# Nanobody mutations against a Eubacteriales nucleotidyltransferase domain-containing protein

Target, a nucleotidyltransferase domain-containing protein from Eubacteriales: MMFGINKKILDEIVYILSTDENIVNAYIFGSRARGDFKDYSDIDIALFVEDGNRSSTIAVDINEINCIYKFDIVMIKESTTKELLDNIRRDGVKIYQRS

Starting nanobody (the binder), numbered sequentially along the chain: QVQLVESGGGSVQAGGSLRLSCAASGNIDDIYTMGWFRQAPGKEREGVAALITGFDATYYADSVKGRFTVSLDNAKNTVYLQMNSLKPEDTALYYCAASDDFLGSSPNKEEKYAYWGQGTQVTVSA

The two are predicted to dock like this:
């Protein structure tokens, strides 16, 4: 069970990401990626996109998955702090890459 | 400061391949974006490919998608541009560039890159 996430739920997340051509790749970060999470820990997902100005339903679609997990979806933009980027760079685990 | 040194340019017939290298040195820990630009005779310099360091996020100009691949070797601090299926219109002086800013989805804006190499010539003959 990767990241403490049910495999079926992880597969649903990846499928949703694959439906949007604007998503370049995605990383799980934070405690779920480090392995020091608790059962109630949020699932933090960073999205790298090709066009930062394009609207997206990805966060809504992921949050509508029927599960007990709470998701925190972050779209990486030019305004994203270097501290956050460095945290993802250090600890993040890639879960999706556009083909 | 950051120094960038390109190599690997040369002459090749159409359909051939070349791999460009860009060795980076200096204060490279703060580099978030590395990119390749090119300038053909009589044309404006244009972005070719870019990579957000540490994230495998790569971006390509439409004219090179599927033919060119940008990659980074962290151990050698070297960015590569693998150029396959080369065409005469790929003939240009190719530059490596680096930015200490995260450029997001706009990595083709050359004014955002603070560090530049001297360029390496690629010539593709018909």
């Amino acid at each position: 069970m990767m990241f403490g996430i049910n495999k079926k739920i992880l597969d649903e997340i990846v499928y949703i990401l694959s439906t949007d051509e604007n998503i370049v790749n995605a990383y799980i970060f934070g405690s779920r990626a480090r392995g020091d999470f608790k059962d109630y820990s949020d699932i933090d997902i960073a999205l790298f996109v090709e066009d930062g100005n394009r609207s997206s339903t990805i966060a809504v679609d992921i949050n509508e998955i029927n599960c007990i997990y709470k998701f925190d979806i972050v779209m990486i933009k030019e305004s994203t702090t270097k501290e956050l980027l460095d945290n993802i760079r250090r600890d993040g685990v890639k879960i999706y890459q556009r083909s | 400061q950051v120094q960038l040194v390109e190599s690997g340019g040369g002459s090749v017939q159409a359909g051939g391949s070349l791999r460009l290298s860009c060795a980076a040195s200096g204060n490279i820990d703060d580099i978030y974006t590395m990119g390749w630009f090119r300038q053909a005779p009589g044309k404006e310099r244009e972005g070719v490919a870019a990579l957000i360091t540490g994230f495998d996020a790569t971006y390509y100009a439409d004219s090179v998608k599927g033919r060119f691949t940008v990659s980074l070797d962290n151990a050698k601090n070297t960015v590569y541009l693998q150029m396959n299926s080369l065409k005469p219109e790929d003939t240009a002086l190719y530059y490596c560039a680096a930015s200490d800013d995260f450029l997001g989805s706009s990595p083709n804006k050359e004014e955002k890159y603070a560090y530049w190499g001297q360029g390496t010539q690629v010539t593709v003959s018909a």

All structures and binding outcomes were predicted by computation rather than measured.

## D100V + S105R

In the binder's CDR3, D100 made a backbone hydrogen bond to target K82, while S105 lay against target E50 and D51 and hydrogen-bonded to the G52 backbone. Predicted binding of the candidate was essentially unchanged, and the starting design remained the parent sequence. V100 kept the backbone bond. R105 traded the G52 bond for one to the E50 backbone and a salt bridge with D51, possibly an even exchange.

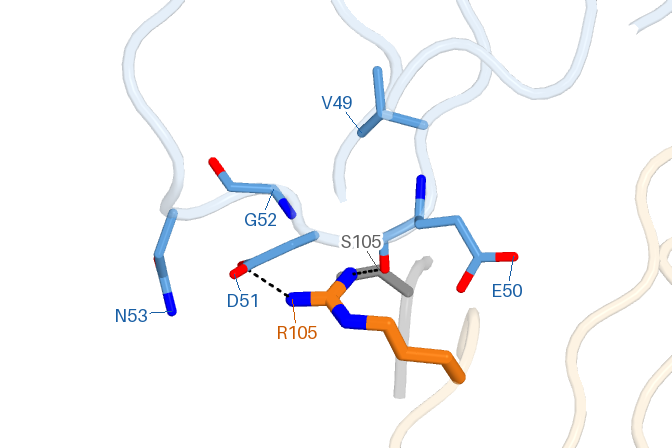
Binder S105R near target E50, D51 and G52, with the old side chain gray, the new one orange and target residues blue. Only one of the repeated predictions is pictured each time, with dashes for its possible hydrogen bonds; the discussion ignores those that don't recur across predictions.

## S105Y

This mutation replaced the same serine, beside target E50, D51 and G52, with an aromatic residue. Predicted binding strength seemed level with the parent sequence, which was retained. Y105 rested on D51 and G52 without the hydrogen bond, suggesting that this polar loop tolerated bulk but offered little in return.

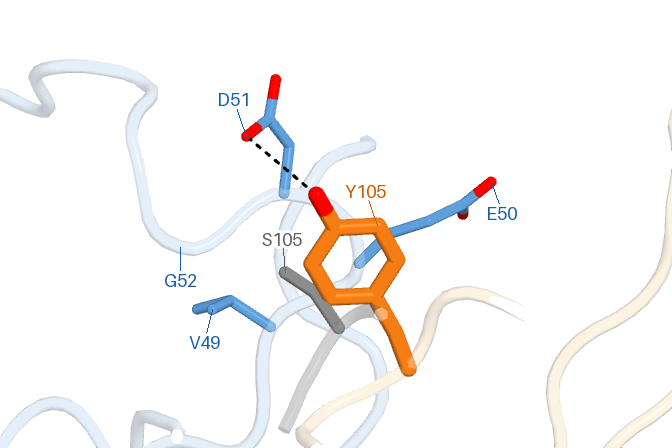
Binder S105Y near target E50, D51 and G52.

## D56A + S106H

Binder D56 in CDR2 formed a salt bridge with target K94 and a backbone hydrogen bond with N25; binder S106 in CDR3 grazed target E78. The candidate's modelled grip was looser, and it was dropped. It could not be placed reliably on the target. Alanine cannot pair with K94, although the histidine may also have contributed.

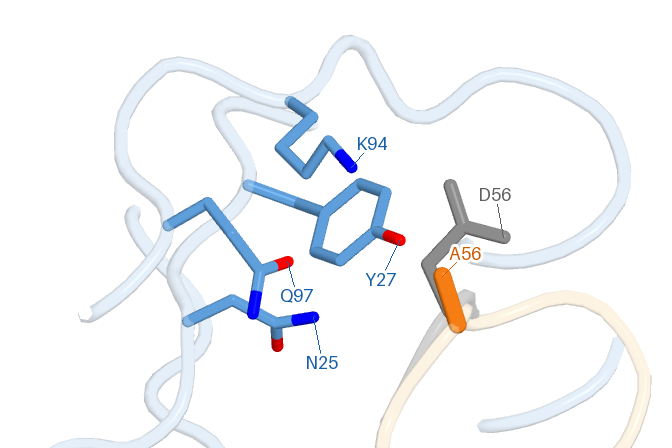
Binder D56A near target N25, Y27, K94 and Q97.

## T58M + L103D

Binder T58 in CDR2 and L103 in CDR3 lightly touched target V24 and E78, respectively. The candidate was predicted to be affinity-preserving and was not adopted. M58 remained peripheral, and D103 put a negative charge near E78. CDR3 lost contacts with target K82 and F48 while CDR2 gained contacts with F48, R89 and Q97, perhaps in compensation.

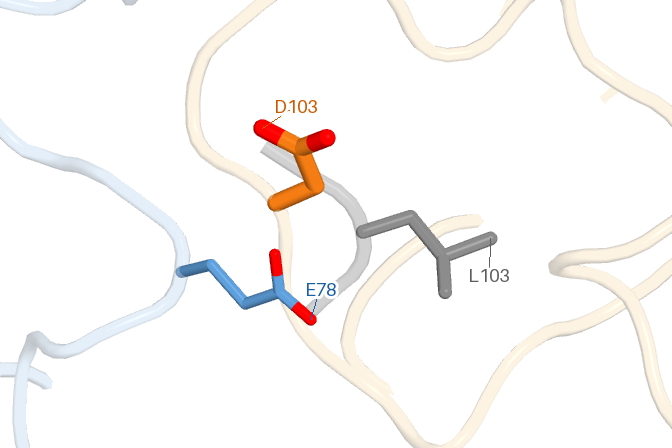
Binder L103D beside target E78.

## T53I

Binder T53 in CDR2 made only marginal contact with target R89. Computed binding was about the same, so the parent sequence stood. I53 hydrogen-bonded to R89 through its backbone, an interaction that needs no particular side chain.

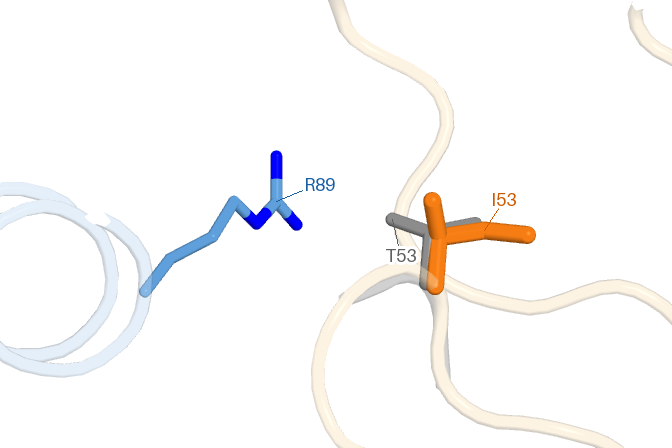
Binder T53I beside target R89.

## F55I + D56N

Binder F55 in CDR2 nestled among target Y27, F48, L85, I88 and R89, with backbone hydrogen bonds to N25 and Y27, and binder D56 paired with target K94. Predicted binding strength was lower than for the parent sequence, which was kept. No dependable binding mode emerged. Losing either the ring or the charge could have been responsible.

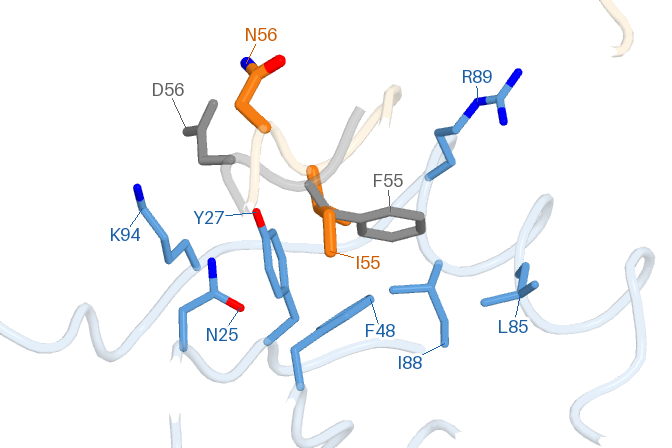
Binder F55I + D56N laid onto the earlier design's pose, near target Y27, F48, L85 and K94.

## F55Y + S106R

Binder F55 occupied the largely hydrophobic pocket around target F48, L85 and I88, and binder S106 skimmed target E78. The modelled grip loosened, and the candidate was set aside. Its placement was uncertain. A hydroxyl may have been costly to bury in that pocket, but its effect could not be separated from the arginine's.

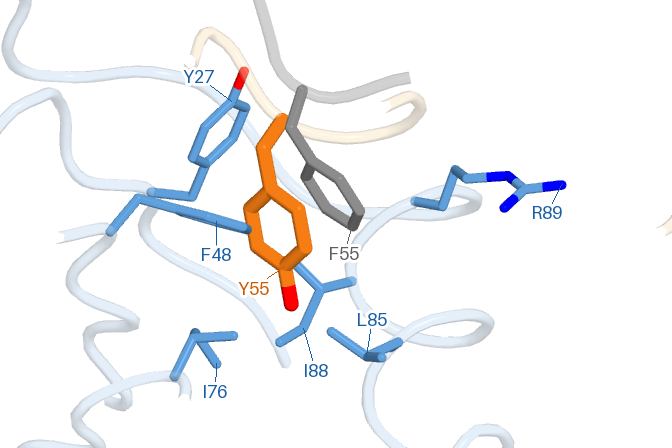
Binder F55Y laid onto the earlier design's pose, near target Y27, F48, L85 and I88.

## Y32E + F102P

Binder Y32 in CDR1 lay against target K82, L85 and R89 and hydrogen-bonded to D86. Binder F102 in CDR3 covered target F48, I76, K77, E78 and L85. The pair was predicted to be affinity-enhancing and became the parent sequence.

E32 formed salt bridges with K82 and R89, despite sitting near the like-charged D86, and P102 touched only L85. Binder I52 and Y59 gained packing on target F48 and V24, while binder D100 and D101 lost their bonds to K82. Charge pairing with the target helix and a stiffer CDR3 were both plausible causes; neither mutation was tested alone.

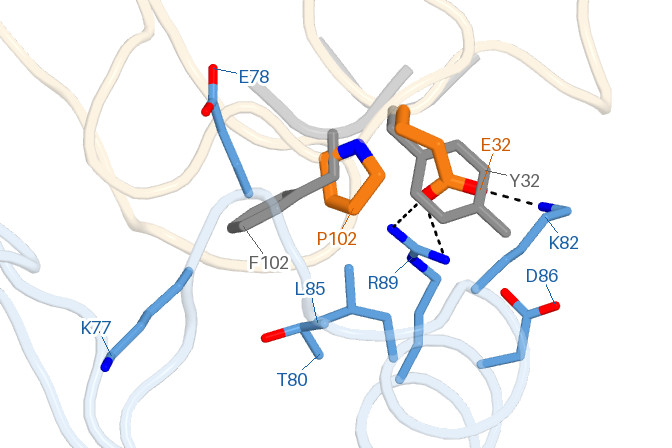
Binder Y32E + F102P near target E78, K82, L85, D86 and R89.

## F55I

Binder F55, still enclosed by target Y27, F48, L85, I88 and R89, was mutated by itself. Predicted binding was impaired, and the phenylalanine was retained. The candidate had no reliable pose. Hydrophobicity alone thus appeared insufficient, probably because a shorter, branched side chain could not fill the space of the flat ring.

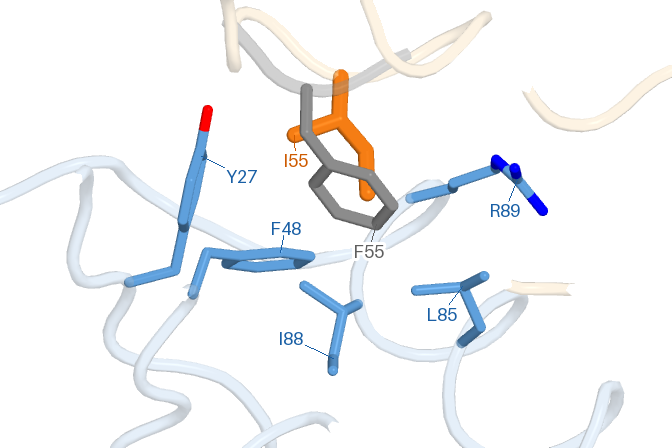
Binder F55I among target Y27, F48, L85, I88 and R89.

## S105G

In the current parent sequence, binder S105 rested on target D51. Predicted binding strength rose with glycine, and the mutation was carried forward. G105 made a backbone-to-backbone hydrogen bond with target E50, and target E78 gained packing from binder P102 and L103 and a salt bridge from binder K109. Glycine may have let CDR3 settle closer, an effect not evident with arginine or tyrosine in the starting design.

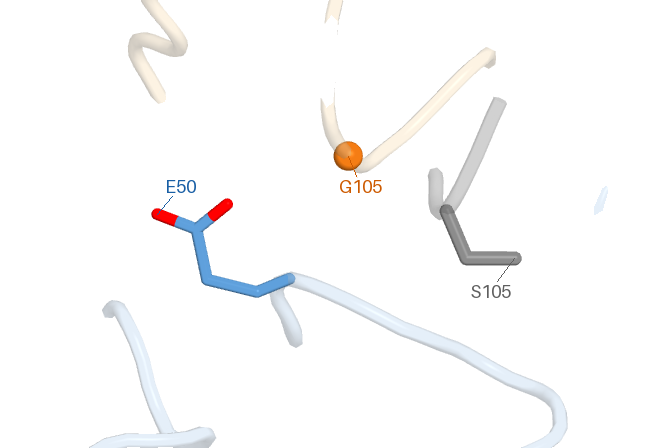
Binder S105G beside target E50, with the old binder laid onto the new pose.

## S106R

Binder S106 now lay at the edge of target E50. The candidate's computed grip was looser, and it was discarded. R106 hydrogen-bonded to the target V49 backbone, and binder K65 and L103 gained contacts with target E50 and K77. However, binder E32 lost its salt bridge to target K82, and binder T53 lost a backbone bond to R89, suggesting an unhelpful shift across the interface.

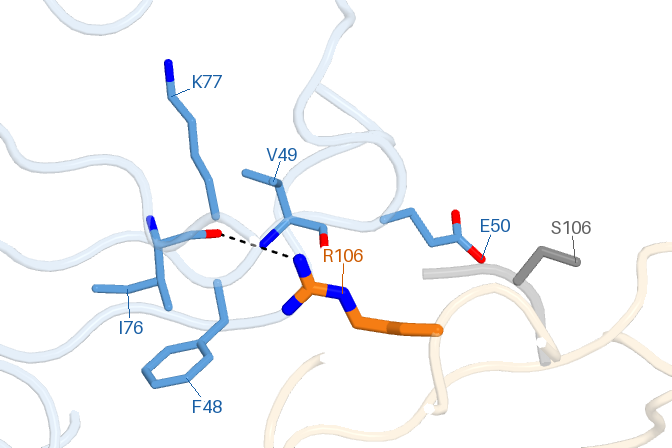
Binder S106R near target V49, E50 and K77, with the old binder laid onto the new pose.

## D29E + L103N

Binder D29 in CDR1 brushed target K82, and binder L103 packed against target E78. The candidate was predicted to be strongly affinity-lowering and was rejected. No trustworthy complex was obtained. The original contacts did not explain so large a drop, particularly as a polar residue at 103 had been tolerated in an earlier background.

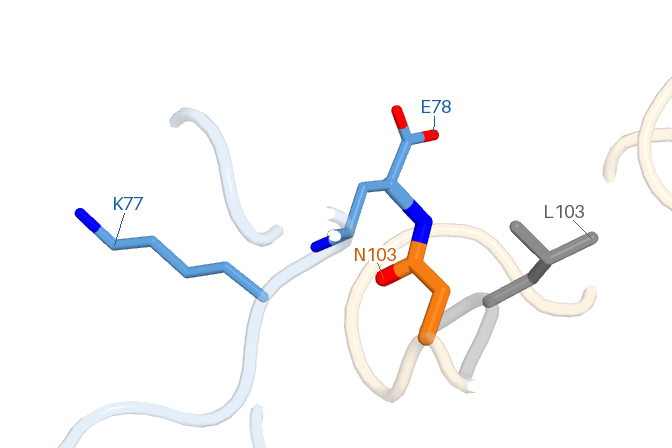
Binder L103N near target K77 and E78.

## G54V + S106N

Binder G54 in CDR2 lightly contacted target Y27 and R89, as binder S106 did target E50. Modelled binding was impaired, leaving the parent sequence in place. V54 packed on R89, and N106 hydrogen-bonded to E50 and its backbone. As with S106R, binder K65 paired with E50 while the binder's bonds from E32 to target K82 and from T53 to target R89 disappeared. The resemblance pointed toward position 106, without excluding a cost from valine.

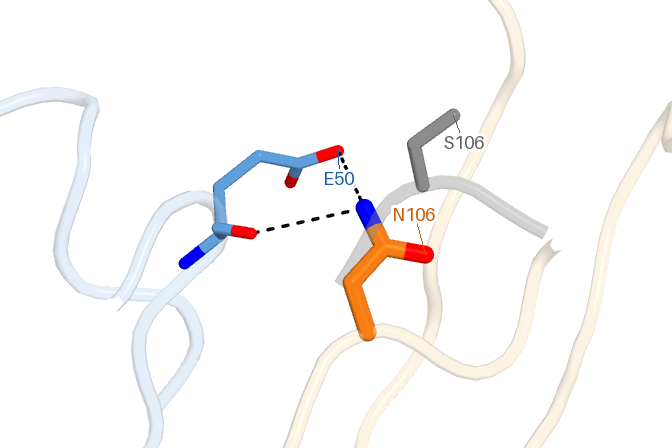
Binder S106N beside target E50, with the old binder laid onto the new pose.

## S106G

This mutation removed the side chain of binder S106, which had only grazed target E50. Predicted binding strength fell far below that of the parent sequence, and serine was kept. G106 still grazed E50, but binder L103 no longer packed on target E78. Since both larger and smaller replacements fared poorly, serine may have helped maintain the shape of CDR3.

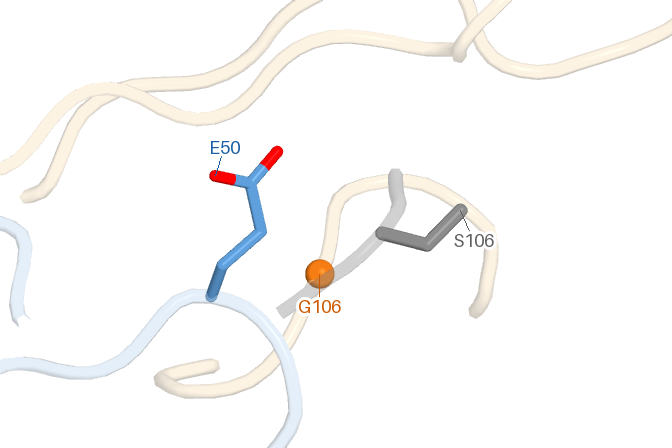
Binder S106G beside target E50, with the old binder laid onto the new pose.

## E32T + A57S

Binder E32 bridged target K82 and R89 and touched L85, near D86; binder A57 in CDR2 sat against target F48. The predicted grip was much looser, and the candidate was dropped. It could not be positioned with confidence. Removing the charge, placing a hydroxyl against F48, or both could have accounted for this.

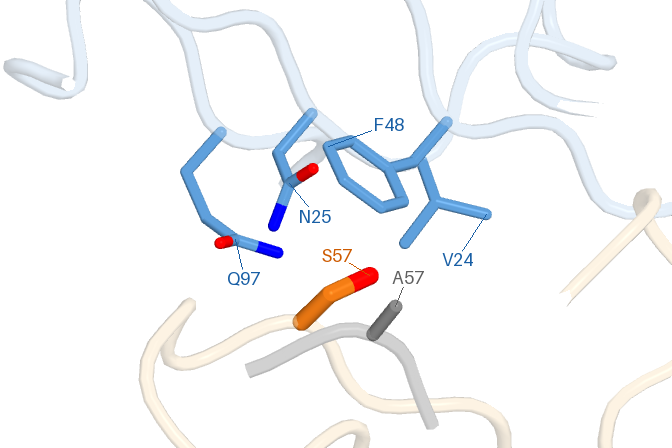
Binder A57S near target V24, N25, F48 and Q97.

## D30Q + L103N

Binder D30 in CDR1 packed against target K82 and formed a salt bridge with it, while binder L103 rested on target E78. The pair was computed to be sharply affinity-lowering and was not kept. Q30 had no lasting target contact. N103 touched K77 and E78 and bonded to the E78 backbone, but binder P102 lost its packing on E78 and G105 its bond to target E50. Both the missing salt bridge and a displaced CDR3 may have mattered.

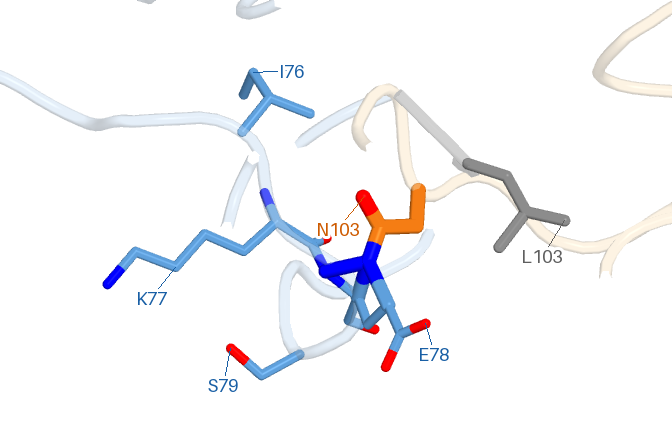
Binder L103N near target I76, K77, E78 and S79.

## D56H + P102A

Binder D56 paired with target K94, and binder P102 lay against target I76, E78 and L85. Predicted binding was severely impaired, so the parent sequence was retained. The candidate found no reliable pose. Histidine removed the negative charge and alanine probably loosened CDR3, but their contributions were unresolved.

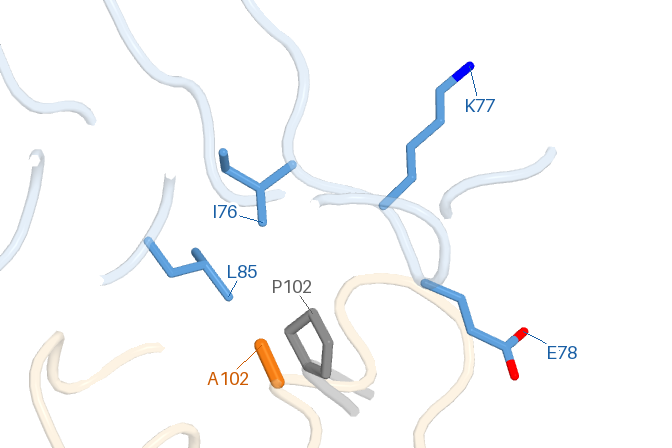
Binder P102A near target I76, E78 and L85.

## D101R + G104P

In CDR3, binder D101 only just reached target E78, and binder G104 skirted target V49 and E50. Predicted binding strength was higher, and the candidate became the parent sequence.

R101 packed on E78 and hydrogen-bonded to the backbones of target E78 and T80, while P104 packed on target K77. Binder T53 gained a hydrogen bond to target R89, although the salt bridges from binder E32 to target K82 and from binder K109 to E78 were lost. Arginine's reach and proline's rigidity may both have helped; neither was isolated.

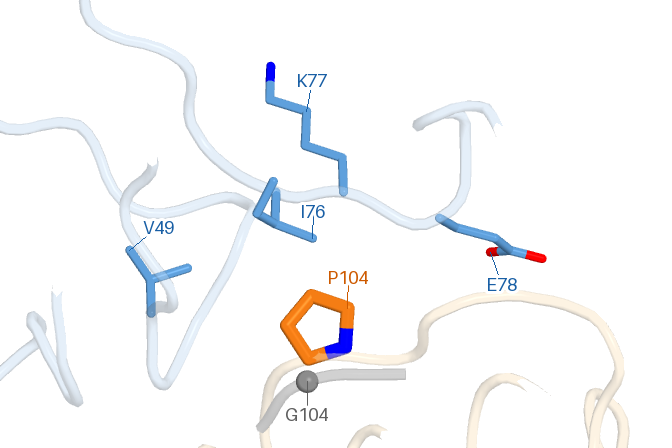
Binder G104P near target V49, I76, K77 and E78.

## P107W

Binder P107 in CDR3 had no persistent target contact. The modelled grip became looser, and the mutation was not adopted. W107 also stayed clear of the target. Binder P104 gained packing on target V49, but binder Y59 lost it, and binder D56 lost a backbone bond to target Y27. The effect was probably indirect, through loop shape.

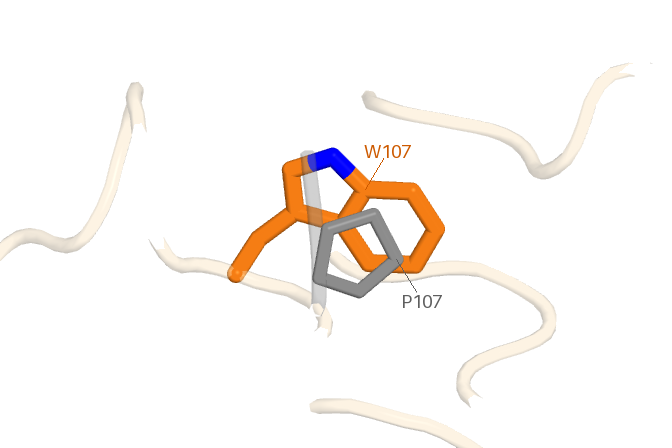
Binder P107W, with no target residue close enough to be drawn.

## Final design and target preferences

The best design carried Y32E + D101R + F102P + G104P + S105G. It had a confidently modelled interface and was predicted to bind far better than the starting nanobody.

Final sequence: QVQLVESGGGSVQAGGSLRLSCAASGNIDDIETMGWFRQAPGKEREGVAALITGFDATYYADSVKGRFTVSLDNAKNTVYLQMNSLKPEDTALYYCAASDRPLPGSPNKEEKYAYWGQGTQVTVSA

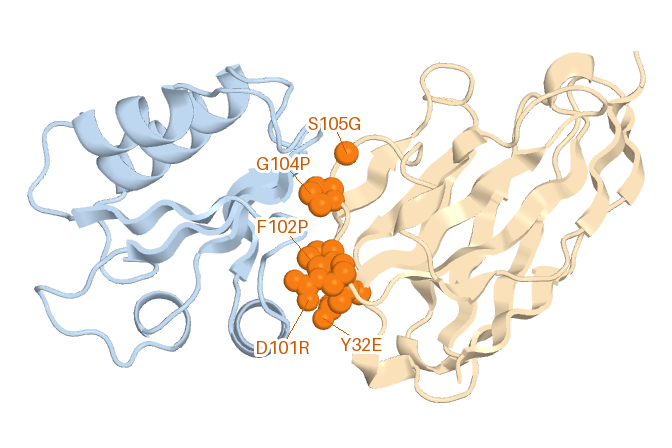
The final complex, with the target pale blue, the binder pale orange and side chains differing from the start as orange spheres.

The predictions favored a CDR2 anchor, with binder F55 in the pocket of target Y27, F48, L85, I88 and R89, binder I52 and A57 against F48, and binder Y59 along target V24, V49 and E50. They also favored acidic side chains facing the target's basic residues: binder D56 at K94, E32 at R89 and possibly D30 near K82, although these were only tested in paired mutations.

In CDR3, the predictions favored a long hydrogen-bond donor at binder 101 for the target E78 and T80 backbones, prolines at 102 and 104 against target E78, L85 and K77, and leucine at 103 beside E78, again on paired evidence. Single mutations supported glycine at 105, bonding to the target E50 backbone, serine at 106 and proline at 107.

The predictions argued against replacing the ring of binder F55, removing the charges at 30, 32 or 56, introducing asparagine at 103, or disturbing 106 and 107, which appeared to matter despite little or no direct contact with the target.